# Tuning a minibinder against a deazaflavin-dependent oxidoreductase

A tryptophan on a loop near the target's N-terminus stands out at this site, with several binder side chains gathered around it. The target is a nitroreductase family deazaflavin-dependent oxidoreductase from Actinomycetota, and the binder is a helical miniprotein of 78 residues. All structures and mutation effects here come from computation, not from experiment.

Target sequence: MSQYEPSPWEPIADHVERYLSTNGEDGFLWEGAETIVLTTTGAKSGKLRRTPLIRVTDGERYFCVASMGGAPNNPQWFHNMVANPSVTVQDRADVHNLVARVATPEEKAKYWSIATAAWPAYDAYQASTERDIPLVICEKA

Starting binder sequence: NKFGLNLSKEAKKELKQFIEGWIKEGGLVIYSSLKKALERRIGKYASEETIEKVADELYVFMNFNFKKLMEFKKWLEQ

That tryptophan, target W9, touches binder F18, W22, E25, V29 and M62. The binder's second helix lies against target E10, P11, D14 and R18, while its third reaches target W30, E31 and W119. Mutations always refer to the binder, and each variant is compared with the baseline, the best design so far.

## 1. E10D

The predicted effect of E10D on binding is essentially none. Binder position 10, in helix 1, makes no lasting contact with the target as glutamate or as the shorter aspartate, and the charge is preserved. The starting design remains the baseline.

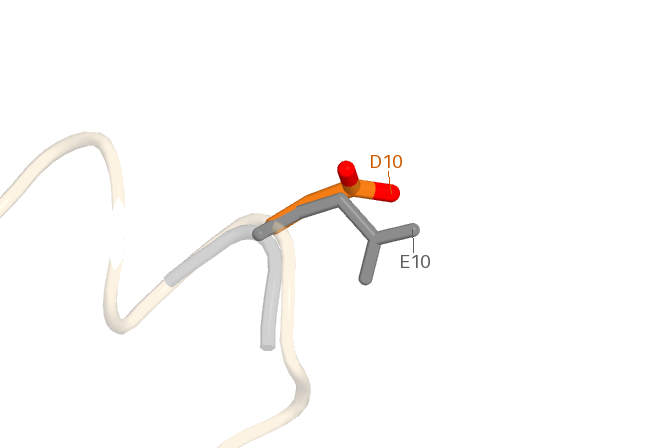
E10D, with the old side chain gray and the new one orange; target residues, blue in other close-ups, are too distant to appear. Here and below, any dashes link polar atoms that lie close in one sampled model; the text follows the consensus of the predictions, so the two can differ.

## 2. F18L+F64S

Binding after F18L+F64S is predicted to be much weaker. In helix 1, leucine keeps the backbone hydrogen bond and packing with target W9 but loses target P11. In helix 3, F64 rests against target E31 and W119, whereas serine only grazes target G69 and Y125.

Binder R40 gains a salt bridge to target E10, apparently too little to offset the lost aromatic packing. Either mutation could be responsible, and neither is kept.

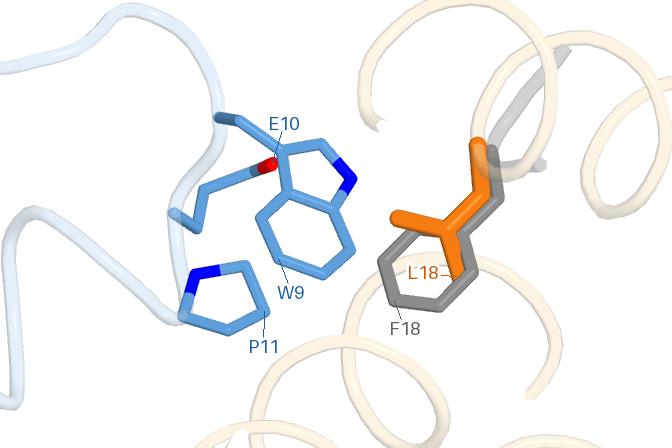
F18L beside target W9, E10 and P11.

## 3. L5V

After L5V, the binder is expected to bind as before. Neither leucine nor valine at this loop position steadily engages the target, which probably explains the indifference. The baseline keeps L5.

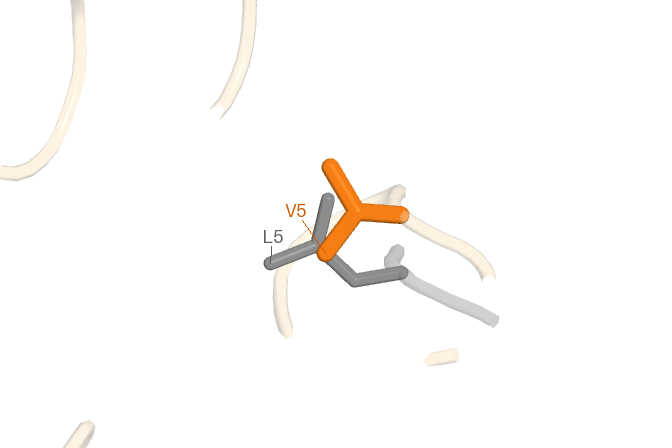
L5V, with no target residue near enough to draw.

## 4. W22Y+L76V

The W22Y+L76V variant is predicted to be far better able to bind the target. Tyrosine in helix 1 preserves the packing against target W9 and also reaches target M68. Position 76, in helix 4, has no persistent target contact before or after. Meanwhile, binder E25 loses its hydrogen bond to target S7 and its contact with W9.

A smaller aromatic ring may fit better beside W9, but neither mutation is tested alone, so the gain belongs to the pair. Both enter the baseline.

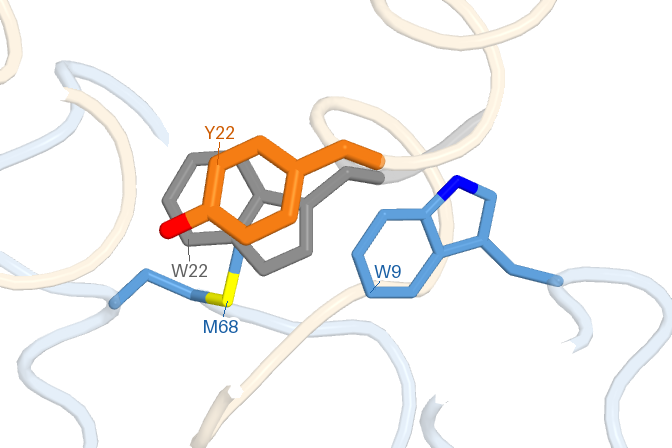
W22Y beside target W9 and M68.

## 5. R41K

With R41K, the computed affinity falls. R41, in helix 2, forms a salt bridge with target E10, which lysine hardly reaches. Binder R40 picks up a bridge to the same glutamate without making up the difference. Positive charge alone seems insufficient here, and arginine's length and broad guanidinium group may matter. R41 stays.

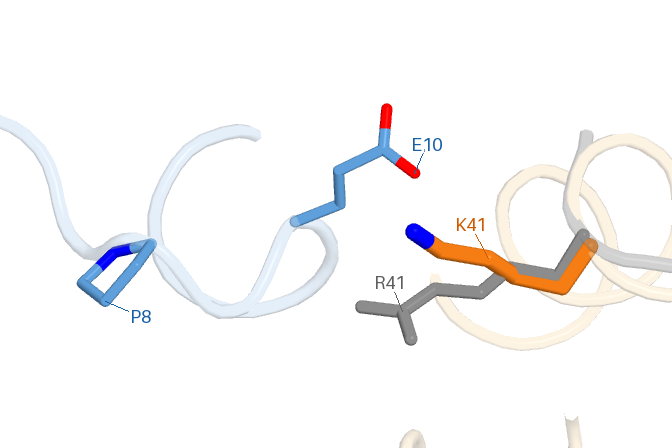
R41K near target P8 and E10.

## 6. R41M+F64L

For R41M+F64L, the direction of predicted binding is steeply downward. Uncharged methionine gives up the salt bridge to target E10. Leucine at 64 only brushes target W119 and Y125, where phenylalanine sits against E31 and W119.

Binder E25 and L28 gain contacts, but the pair is discarded. The result fits a need for both arginine and the aromatic ring, without separating their contributions.

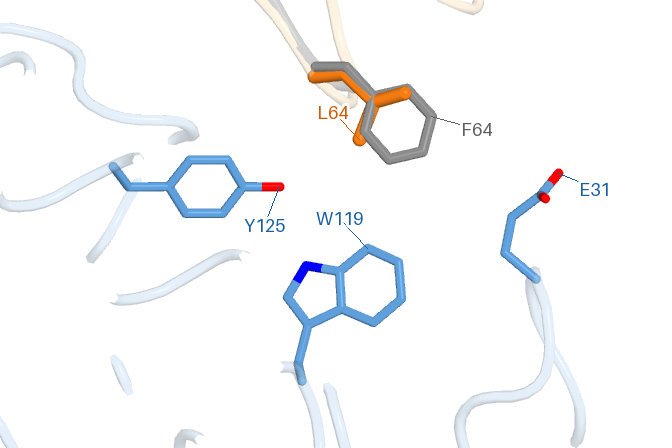
F64L among target E31, W119 and Y125.

## 7. L28V+S33Q

Modelled binding after L28V+S33Q is much weaker. In the loop after helix 1, valine retains leucine's contacts with target W30, P52, L53 and I54, adding H15 and a backbone-to-backbone hydrogen bond with P52. In helix 2, glutamine still touches target P11 and D14 but lacks serine's hydrogen bonds to D14 and R18.

Binder S32 and K36 also lose their links to target R18 and D14, respectively. Disruption of this polar network is a plausible cause, though valine may contribute. Neither mutation is kept.

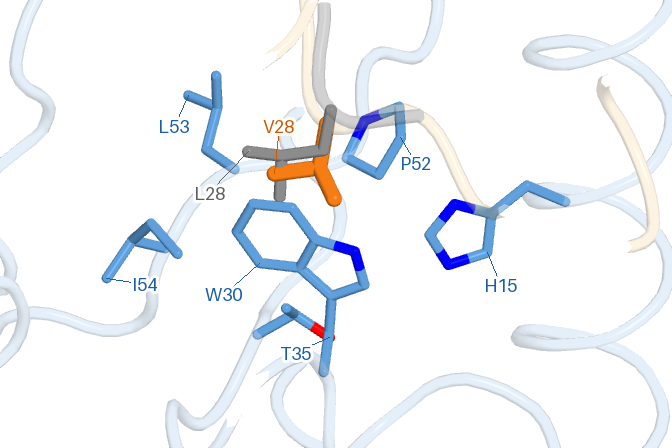
L28V among target H15, W30, T35, P52, L53 and I54.

## 8. E25Q+K36I

After E25Q+K36I, the binder is expected to bind more loosely. Glutamine in helix 1 stays against target P8 but cannot form the salt bridge to target R49. Isoleucine in helix 2 loses the bridge to target D14 and finds no replacement. At least one of these charge pairs probably matters, and the baseline keeps both.

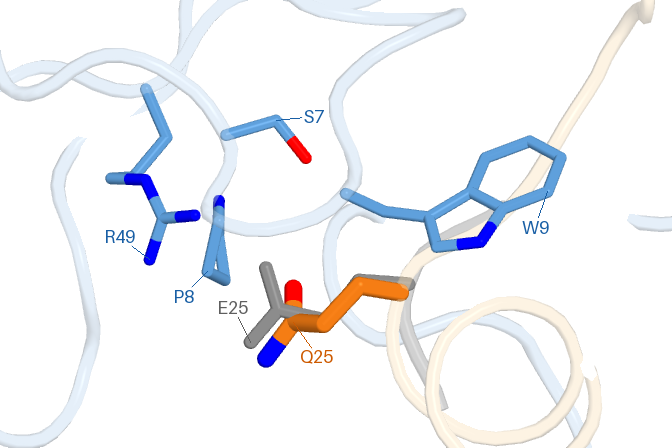
E25Q near target S7, P8, W9 and R49.

## 9. V29F+I30S

V29F+I30S is predicted to leave the binder about as able to bind the target. Both positions lie in the loop after helix 1. Phenylalanine keeps the contact with target W9 and the backbone hydrogen bond to target W30, and adds P11. Serine trades packing against target H15 for a hydrogen bond to target R18, while binder S32 loses its own bond to that arginine. Gains and losses may cancel, and the baseline is unchanged.

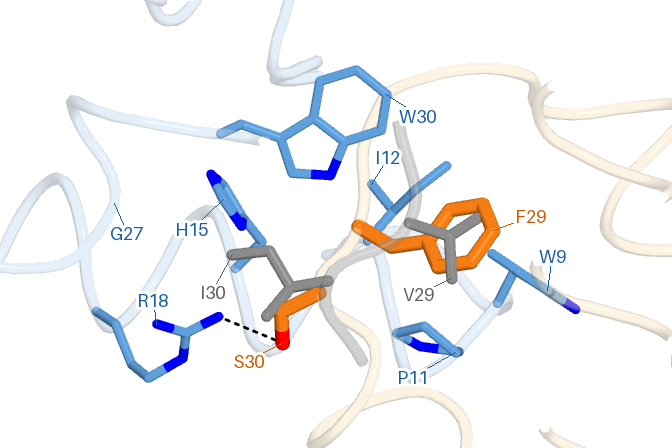
V29F+I30S with nearby target residues, including W9, P11, H15, R18 and W30.

## 10. I30Y+F66L

With I30Y+F66L, the modelled affinity falls. Tyrosine lies against target H15, G27 and W30, and hydrogen-bonds to H15 and the backbone of target G27 and L29. In helix 4, leucine keeps target A71 but loses P72.

Losing a ring against proline, or stripping water from tyrosine's hydroxyl, could outweigh the added contacts. The variant cannot distinguish these possibilities, and it is set aside.

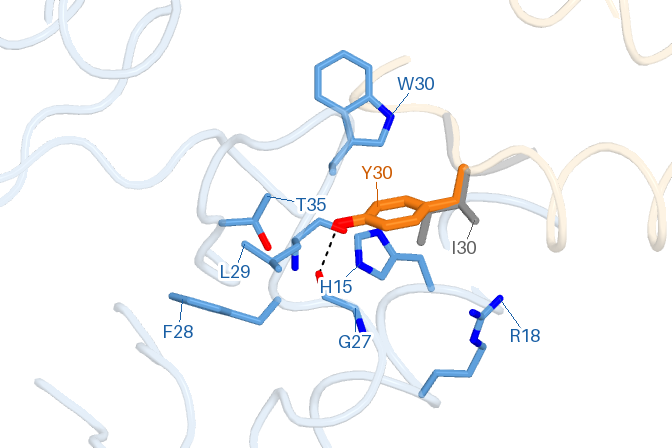
I30Y with nearby target residues, including H15, G27, L29 and W30.

## 11. I30L

For I30L, the direction of predicted binding is upward. Leucine touches target H15 just as isoleucine does, and binder Y59 gains a hydrogen bond to target W30. Moving the side-chain branch away from the backbone may let the loop settle more comfortably, although the local contacts do not explain the gain. I30L joins W22Y+L76V in the baseline.

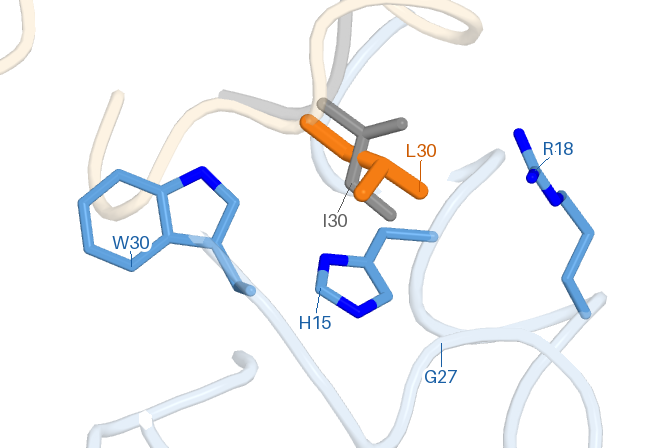
I30L beside target H15, R18, G27 and W30.

## 12. G21N+L28F

Binding after G21N+L28F is computed to be weaker. Asparagine in helix 1 leans on target W9, which glycine scarcely touches. Phenylalanine keeps leucine's contacts with target W30, L53 and I54 and adds H15, T35 and P52, while binder Y59 stops packing against target E31. Extra bulk at either position may shift the fit elsewhere. Both mutations are dropped.

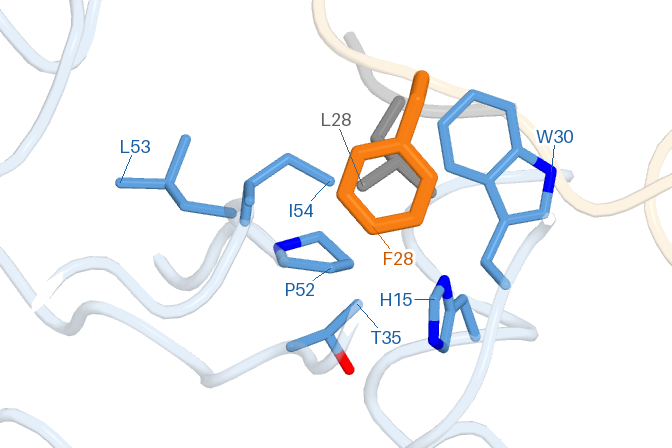
L28F among target H15, W30, T35, P52, L53 and I54.

## 13. S33Y

After S33Y, the binder is predicted to hold the target more loosely. Tyrosine spreads over target P11, D14, H15 and R18 and hydrogen-bonds to target D26, but serine's bonds to D14 and R18 disappear. Binder S32 and K36 lose their polar partners too, as in the variant containing S33Q. This suggests that a small hydroxyl side chain lets the whole network form. S33 stays.

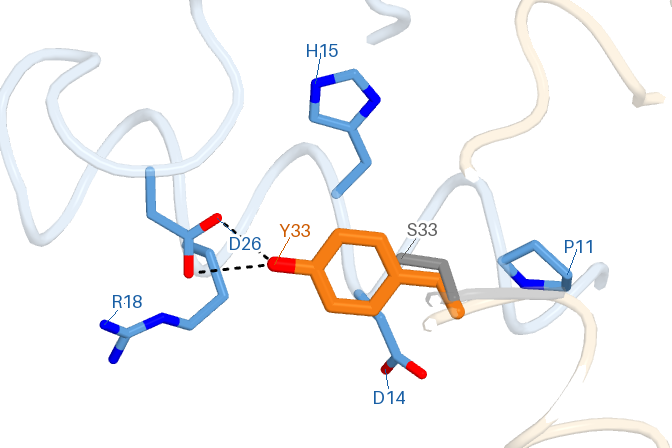
S33Y beside target P11, D14, H15, R18 and D26.

## 14. M62K

M62K is expected to leave the binder far less able to bind the target. Both side chains reach from helix 3 to target W9, and the modest shifts at binder E25 and L28 do not explain so large a drop. The likely cost is placing a charge in the hydrophobic cluster around W9, where water cannot easily stabilize it. The baseline keeps methionine.

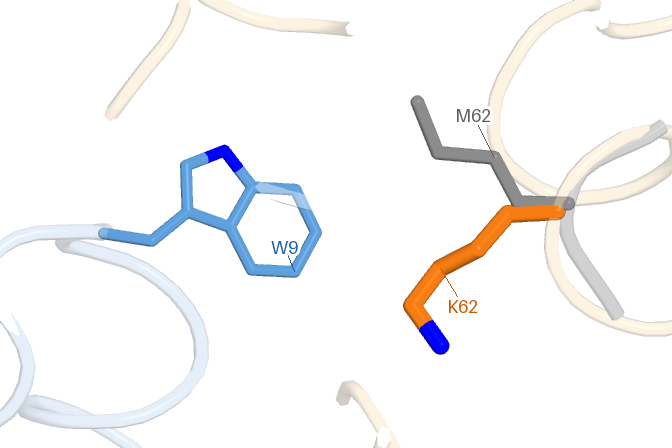
M62K beside target W9.

## 15. A37L

With A37L, the predicted affinity falls sharply. Alanine in helix 2 sits against target P11. Leucine touches target E10 and D14 as well, and binder Y59 loses its hydrogen bond to target W30. The larger, greasy side chain probably crowds a close approach between helices and intrudes on acidic groups. A37 is retained.

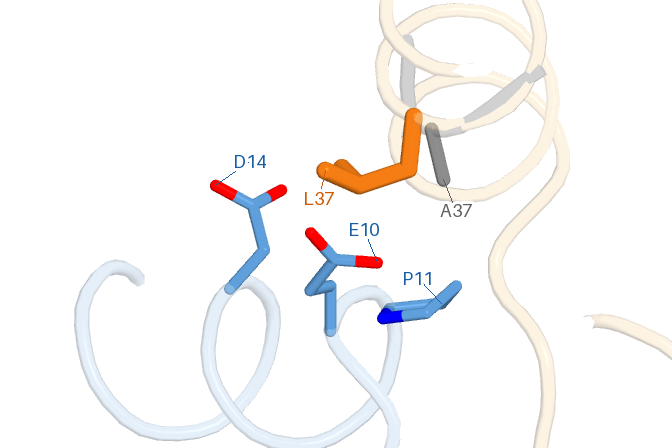
A37L beside target E10, P11 and D14.

## 16. F66Y

The computed effect of F66Y on binding is about nil. Either ring in helix 4 lies against target A71 and P72, so the added hydroxyl appears to be tolerated without contributing. F66 remains in the baseline.

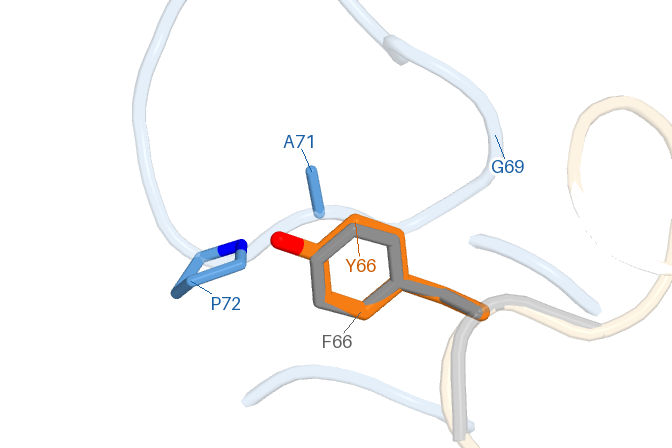
F66Y near target G69, A71 and P72.

## 17. L30M

Binding after L30M is predicted to be about the same. Methionine maintains the loop's contact with target H15 and extends to target R18. A flexible hydrophobic chain of similar size seems to serve as well as leucine, which is kept.

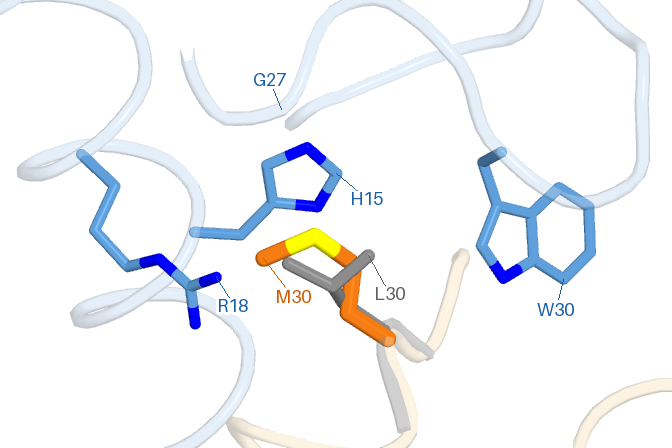
L30M beside target H15, R18, G27 and W30.

## The resulting design

The best design carries W22Y+I30L+L76V. It is predicted to bind far better than the starting binder, and its interface is modelled with confidence.

Final binder sequence: NKFGLNLSKEAKKELKQFIEGYIKEGGLVLYSSLKKALERRIGKYASEETIEKVADELYVFMNFNFKKLMEFKKWVEQ

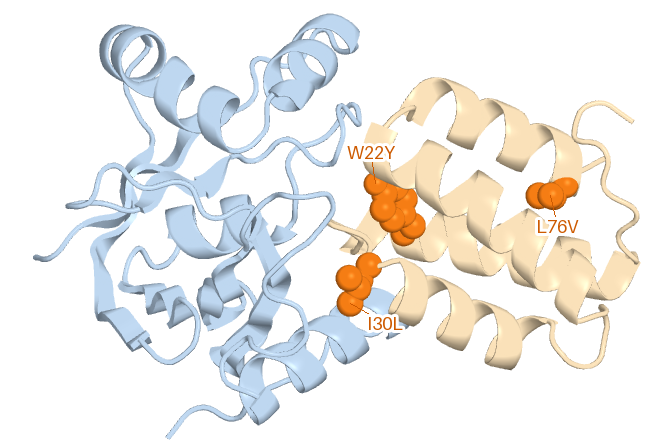
The final complex, with the target pale blue, the binder pale orange and the side chains changed by W22Y+I30L+L76V as orange spheres.

## What this target wants from a binder

The predictions favor an uncharged, largely hydrophobic cluster around target W9, built from binder F18, Y22, V29 and M62. Support for Y22 comes only alongside L76V, and its contact with target M68 does not persist in the final model. In the binder loop, L28 meets target W30, L53 and I54, while leucine or methionine at 30 suits target H15. Aromatic rings appear preferable at 64, against target W30, E31 and W119, and at 66, against target A71 and P72, although they are removed only in paired mutations.

On the polar side, the models favor serines at 32 and 33 with K36 to engage target D14 and R18, arginine at 41 for target E10, and probably glutamate at 25 for target R49. Position 37 does better as a small alanine against target P11.

The predictions argue against lysine at 62, bulk at 33 or 37, and giving up salt bridges. Added contacts alone are a poor guide, since several larger side chains touch more of the target in variants expected to bind less well.